Mutational analysis of an antibody Fv designed against a DUF2147 protein

The target was a DUF2147 domain-containing protein from Bacteroidota, or possibly one domain of it.

Target sequence: MKKLFLAIFISGFSFQAIASFTDTLLTGTWKGTSICQIKSSPCHDEISVCHISKTDKEGIYRLIMNKMVNGVEEDMGVLDFTYDAVAGTLSYKDETHNAEWKFSIKGKTMDGTAIVKGQLYRIIKLTKEK

Starting Fv, numbered sequentially along each chain: VH: QVQLQESGPGLVAPSQSLSITCTVSGFSLSRATVNWVRQPPGKGLEWLGMILFGGTTSYNSALKSRLSISKDNSKSQVFLKMNSLHTDDTARYYCARQFLLPIDYWGQGTTVTVSS VL: DIVLTQSPASLSASVGETVTITCRASGNVGDDLAWYQQKQGKSPQLLVYYASILEDGVPSRFSGSGSGTQYSLKINSLQPDDFGSYYCQHRRQNRYTFGGGTKLEIK

Nothing was assayed; all structures and effects on binding were predicted by a model.

The first round combined heavy F53Q and F99N with light D31T and A51V. This variant was predicted to bind far less avidly than the starting design and was discarded. Originally, heavy Phe53 lay against target Ile64 and Val78, and heavy Phe99 against target Leu79, Asp94 and His97. Light Asp31 and Ala51 met target Pro42, with Asp31 also pairing with target Arg122. Making both phenylalanines polar may have cost hydrophobic contact, but the complex could not be modelled reliably and no single mutation could be blamed.

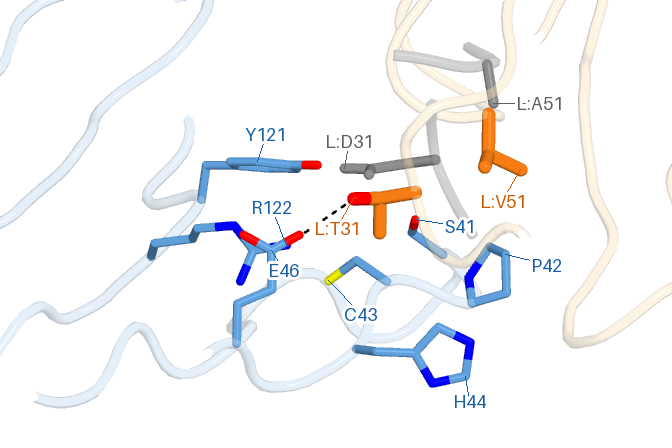
Light D31T and A51V near target Pro42, Tyr121 and Arg122, with old side chains in gray, new ones in orange and target residues in blue. In every panel, a dashed line is a polar contact in that particular model; a bond that most other predictions lack is treated as absent in the text.

With heavy T33K installed in CDR-H1, the Fv was predicted to be a superior binder and became the best design so far. The threonine had made no consistent contact, whereas the lysine lay against target Asp75 and hydrogen-bonded to its backbone. A long, positive side chain presumably suited this acidic stretch of strand.

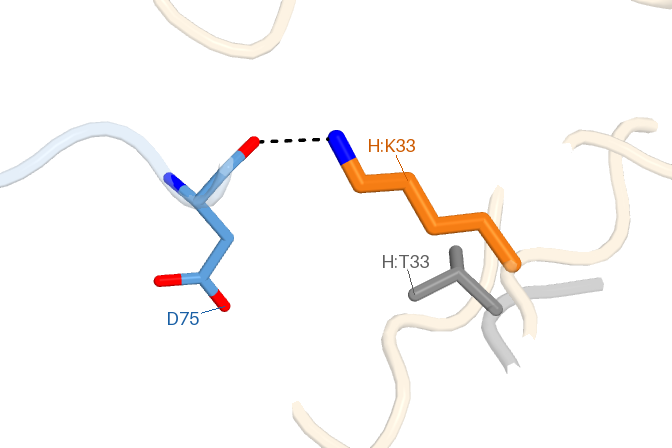
Heavy T33K beside target Asp75.

Light R91E, in CDR-L3, worsened predicted binding and was dropped. The arginine had only grazed target Glu74 and Met76, but the glutamate placed a negative charge near Glu74, making repulsion a likely cause. Salt bridges from light Asp31 to target Arg122 and from light Arg92 to target Glu46 also disappeared.

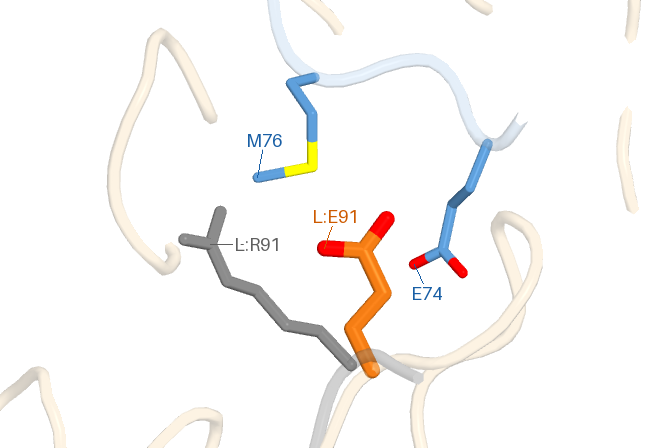
Light R91E with target Glu74 and Met76.

The next variant carried heavy L101P and D104S with light D56N and N94Y. It was expected to bind about as well as the best design so far and was not retained. Heavy Pro101 gave up the leucine's contact with target His97, which position 104 only brushed before and after. Light Asn56 replaced a salt bridge to target Lys117 with hydrogen bonds to that residue and the target Thr96 backbone. At light 94, a hydrogen bond shifted from target Glu74 to Asp75. Gains and losses may have cancelled.

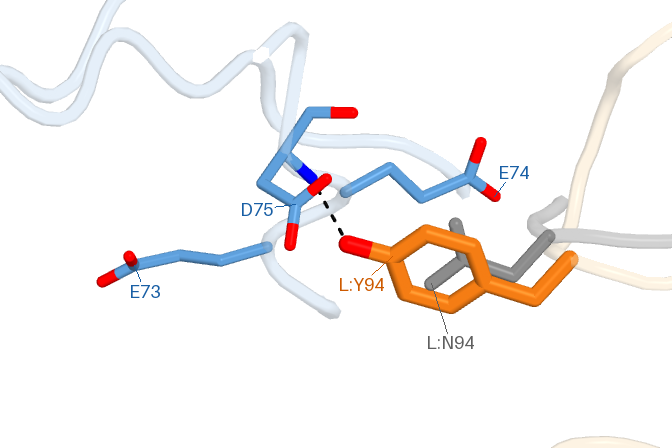
Light N94Y alongside target Glu73, Glu74 and Asp75.

With heavy R31K and L100A and light G30R and Y49W, the Fv was modelled as a far inferior binder and was rejected. Heavy Arg31 had paired with target Asp80, and heavy Leu100 had rested against target Leu79, Asp94 and Trp101. Light Gly30 had skimmed target Pro42 and His44, while light Tyr49 lay on target His97. Alanine could have left a cavity and the larger light-chain residues could have caused crowding, but no dependable structure emerged to distinguish these possibilities.

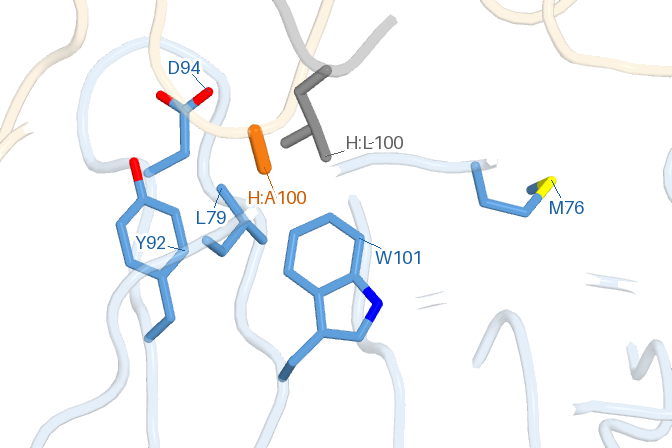
Heavy L100A among target Met76, Leu79, Tyr92, Asp94 and Trp101.

Heavy L100W, in CDR-H3, improved predicted binding and was carried forward with T33K. Tryptophan kept the leucine's contacts with target Leu79, Asp94 and Trp101, extended to target His97 and Ala99, and hydrogen-bonded to Asp94. Its broad ring and polar NH appeared to suit this partly hydrophobic, partly polar site, outweighing a lost salt bridge between light Asp56 and target Lys117.

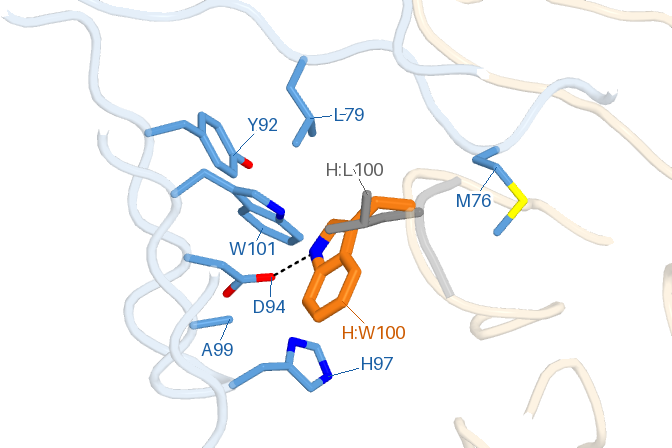
Heavy L100W with target Leu79, Asp94, His97, Ala99 and Trp101.

The light D31L variant, altered in CDR-L1, was predicted to bind less avidly than the best design so far and was set aside. Leucine still lay against target Pro42 and Cys43, but could reproduce neither the aspartate's hydrogen bond to target Tyr121 nor its salt bridge to target Arg122. Nonpolar contact with Tyr121 seemed a poor substitute for these polar interactions.

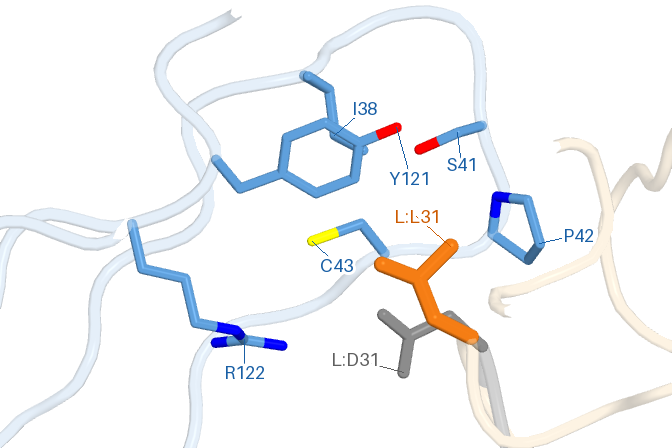
Light D31L near target Pro42, Cys43, Tyr121 and Arg122.

With heavy L52H, F53Y and F99K and light D32V in place, the Fv was predicted to be a much poorer binder and was discarded. Heavy His52 gained a hydrogen bond to target Asp75, but heavy Tyr53 held only target Val78, losing Ile64. Heavy Lys99 lacked the phenylalanine's contact with target Leu79, and light Val32 could not maintain the salt bridge to target Lys67. Any of these losses might have contributed.

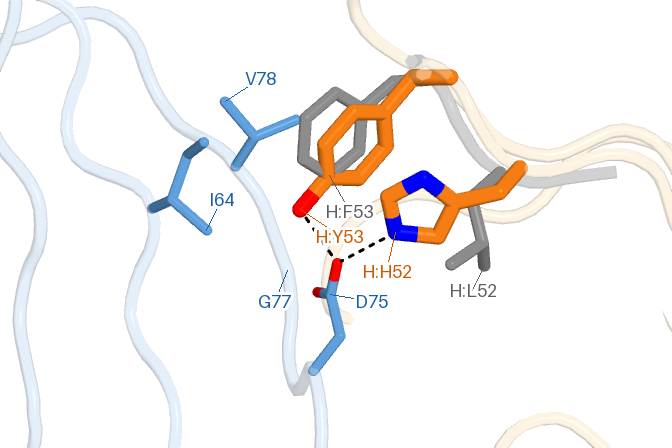
Heavy F53Y and L52H with target Ile64, Asp75, Gly77 and Val78.

Heavy F99Y left predicted binding steady and was not adopted. Tyrosine rested on target Leu79 as phenylalanine had, although heavy Trp100 lost its own contact there. The added hydroxyl found no partner, suggesting that the shared ring supplied the useful interaction.

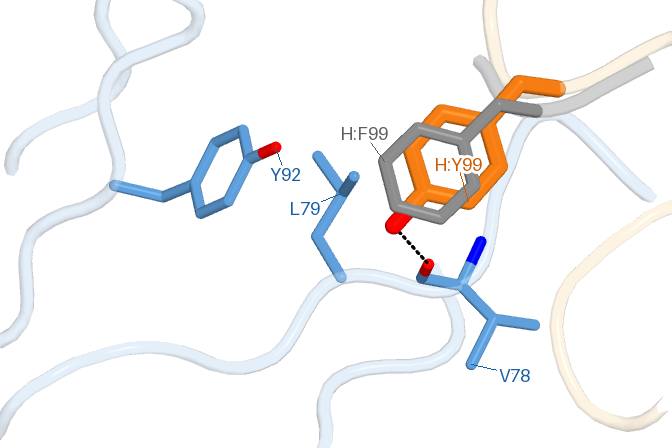
Heavy F99Y near target Val78, Leu79 and Tyr92.

The light R91K variant was expected to bind about as avidly as the best design so far, so arginine was kept. Where arginine had made only glancing contact, lysine formed a salt bridge with target Glu74 and a hydrogen bond to the target Asp75 backbone. Why these brought no gain was unclear, but preserving the positive charge avoided the penalty seen with glutamate.

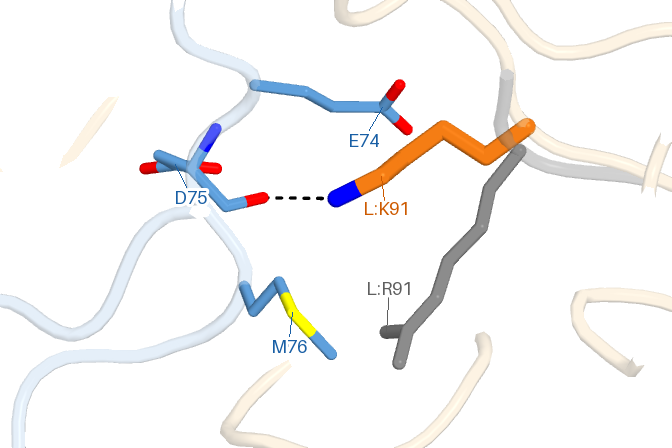
Light R91K with target Glu74, Asp75 and Met76.

With heavy F53W and light E55Q, R91G and Q93G, the Fv was modelled as an equivalent binder, and the mutations were not kept. Heavy Trp53 preserved contact with target Ile64 and Val78 and added a hydrogen bond to target Asp75. Light Gln55 still hydrogen-bonded to target His97, and the backbone bond from light 93 to target Glu74 survived with glycine. Light Gly91 merely brushed Glu74, suggesting that a positive charge there was dispensable, at least in this combination.

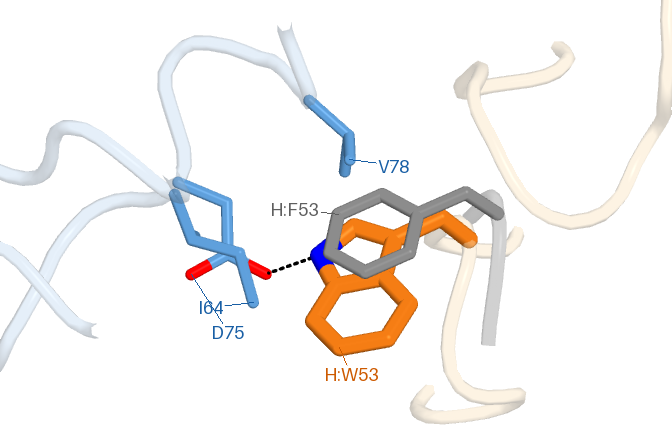
Heavy F53W beside target Ile64, Asp75 and Val78.

Predicted binding held steady with light I53M, in CDR-L2, and isoleucine was retained. Both side chains lay against target Val116, Lys117 and Tyr121, so the patch appeared to accept either hydrophobic shape. A restored backbone hydrogen bond between light Leu54 and target Lys117 brought no evident benefit.

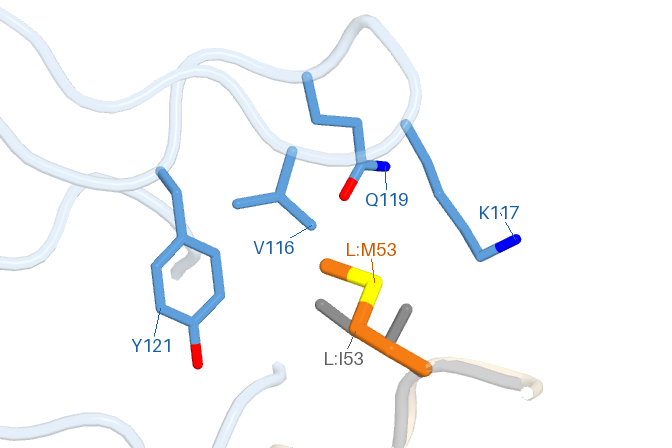
Light I53M with target Val116, Lys117, Gln119 and Tyr121.

A further variant combined heavy S30I, F53H and Q98R with light Q93L. It was predicted to bind more avidly than the best design so far and replaced it. Heavy Gln98 had lacked a stable contact, whereas Arg98 formed a salt bridge with target Asp75 and hydrogen bonds to the target backbone at Asp75 and Met76. Light Leu93 added contact with target Val69 while keeping the backbone bond to target Glu74. Heavy His53 still covered target Ile64 and Val78, and heavy Ile30 remained peripheral. Heavy Lys33 lost its bond to the target backbone, and light Asp31 its salt bridge. The added charge and hydrophobic contact were both plausible sources of the gain, but no mutation was tested alone.

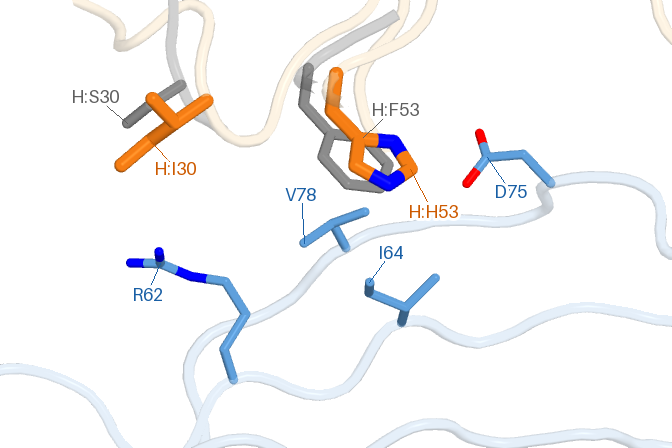
Heavy F53H and S30I near target Arg62, Ile64, Asp75 and Val78.

With light R92Y installed in CDR-L3, the Fv was predicted to be a comparable binder, and the mutation was not taken forward. Tyrosine lay against target Val69 and hydrogen-bonded to target Asn70, both of which arginine had only skimmed. Light Arg91, however, now sat near the similarly charged target Lys67, which may have offset those contacts.

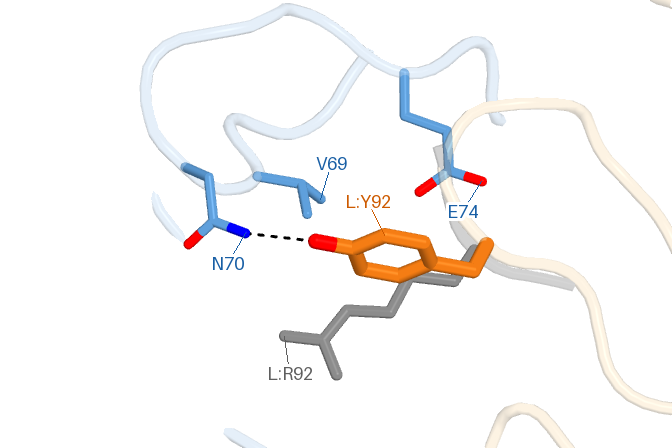
Light R92Y with target Val69, Asn70 and Glu74.

Heavy W100F worsened predicted binding, and tryptophan was kept. Phenylalanine retained target Leu79 and Trp101 but settled toward target Met65, Met76 and Gly77, losing contact with Asp94, His97 and Ala99. It also had no NH to donate to Asp94. As with leucine, hydrophobic bulk alone seemed unable to match the reach and hydrogen bonding of tryptophan.

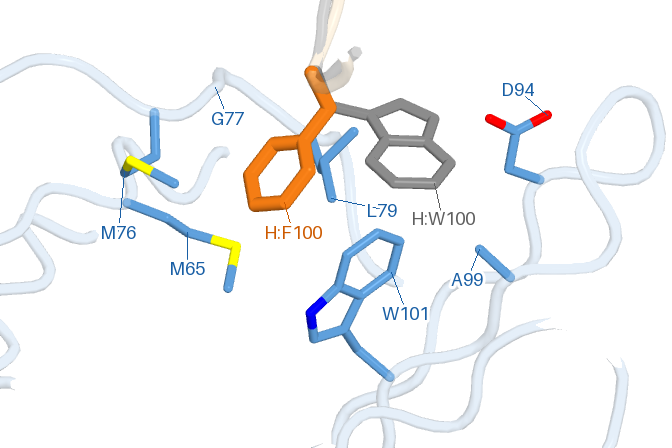
Heavy W100F among target Met65, Met76, Gly77, Leu79, Asp94, Ala99 and Trp101.

The best design overall carried heavy S30I, T33K, F53H, Q98R and L100W with light Q93L. It was predicted to bind far better than the starting Fv, through a confidently modelled interface.

Final sequence: VH: QVQLQESGPGLVAPSQSLSITCTVSGFSLIRAKVNWVRQPPGKGLEWLGMILHGGTTSYNSALKSRLSISKDNSKSQVFLKMNSLHTDDTARYYCARRFWLPIDYWGQGTTVTVSS VL: DIVLTQSPASLSASVGETVTITCRASGNVGDDLAWYQQKQGKSPQLLVYYASILEDGVPSRFSGSGSGTQYSLKINSLQPDDFGSYYCQHRRLNRYTFGGGTKLEIK

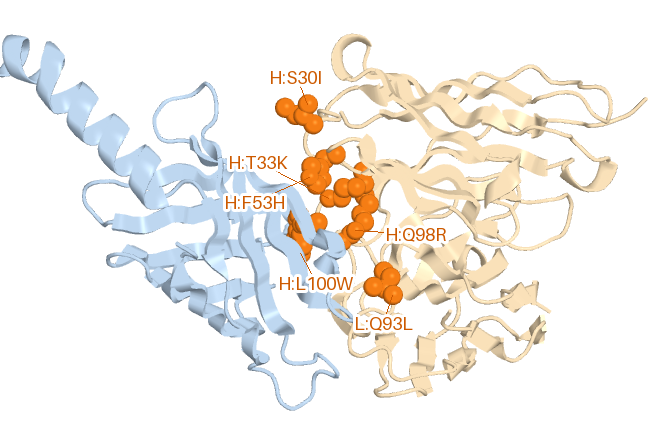
The final complex, with the target in pale blue, the binder in pale orange and side chains that differ from the start as orange spheres.

Taken together, the predictions favored tryptophan at heavy 100, spanning target Leu79, His97, Ala99 and Trp101 and hydrogen-bonding to target Asp94. They also favored long, positive side chains facing target Asp75: lysine at heavy 33 and, less certainly, arginine at heavy 98. Aspartate was preferred over leucine at light 31, beside target Tyr121. Supporting contacts came from phenylalanine or tyrosine at heavy 99 on target Leu79, a ring at heavy 53 covering both target Ile64 and Val78, and hydrophobic residues at light 53 and 93. Salt bridges from heavy Arg31 to target Asp80 and from light Asp32 to target Lys67 persisted, though neither was tested in isolation.

The predictions argued against an acidic residue at light 91 near target Glu74, a smaller side chain at heavy 100 and loss of polarity at light 31. Nonaromatic polar residues at heavy 99 also appeared unfavorable, although they were tried only alongside other mutations.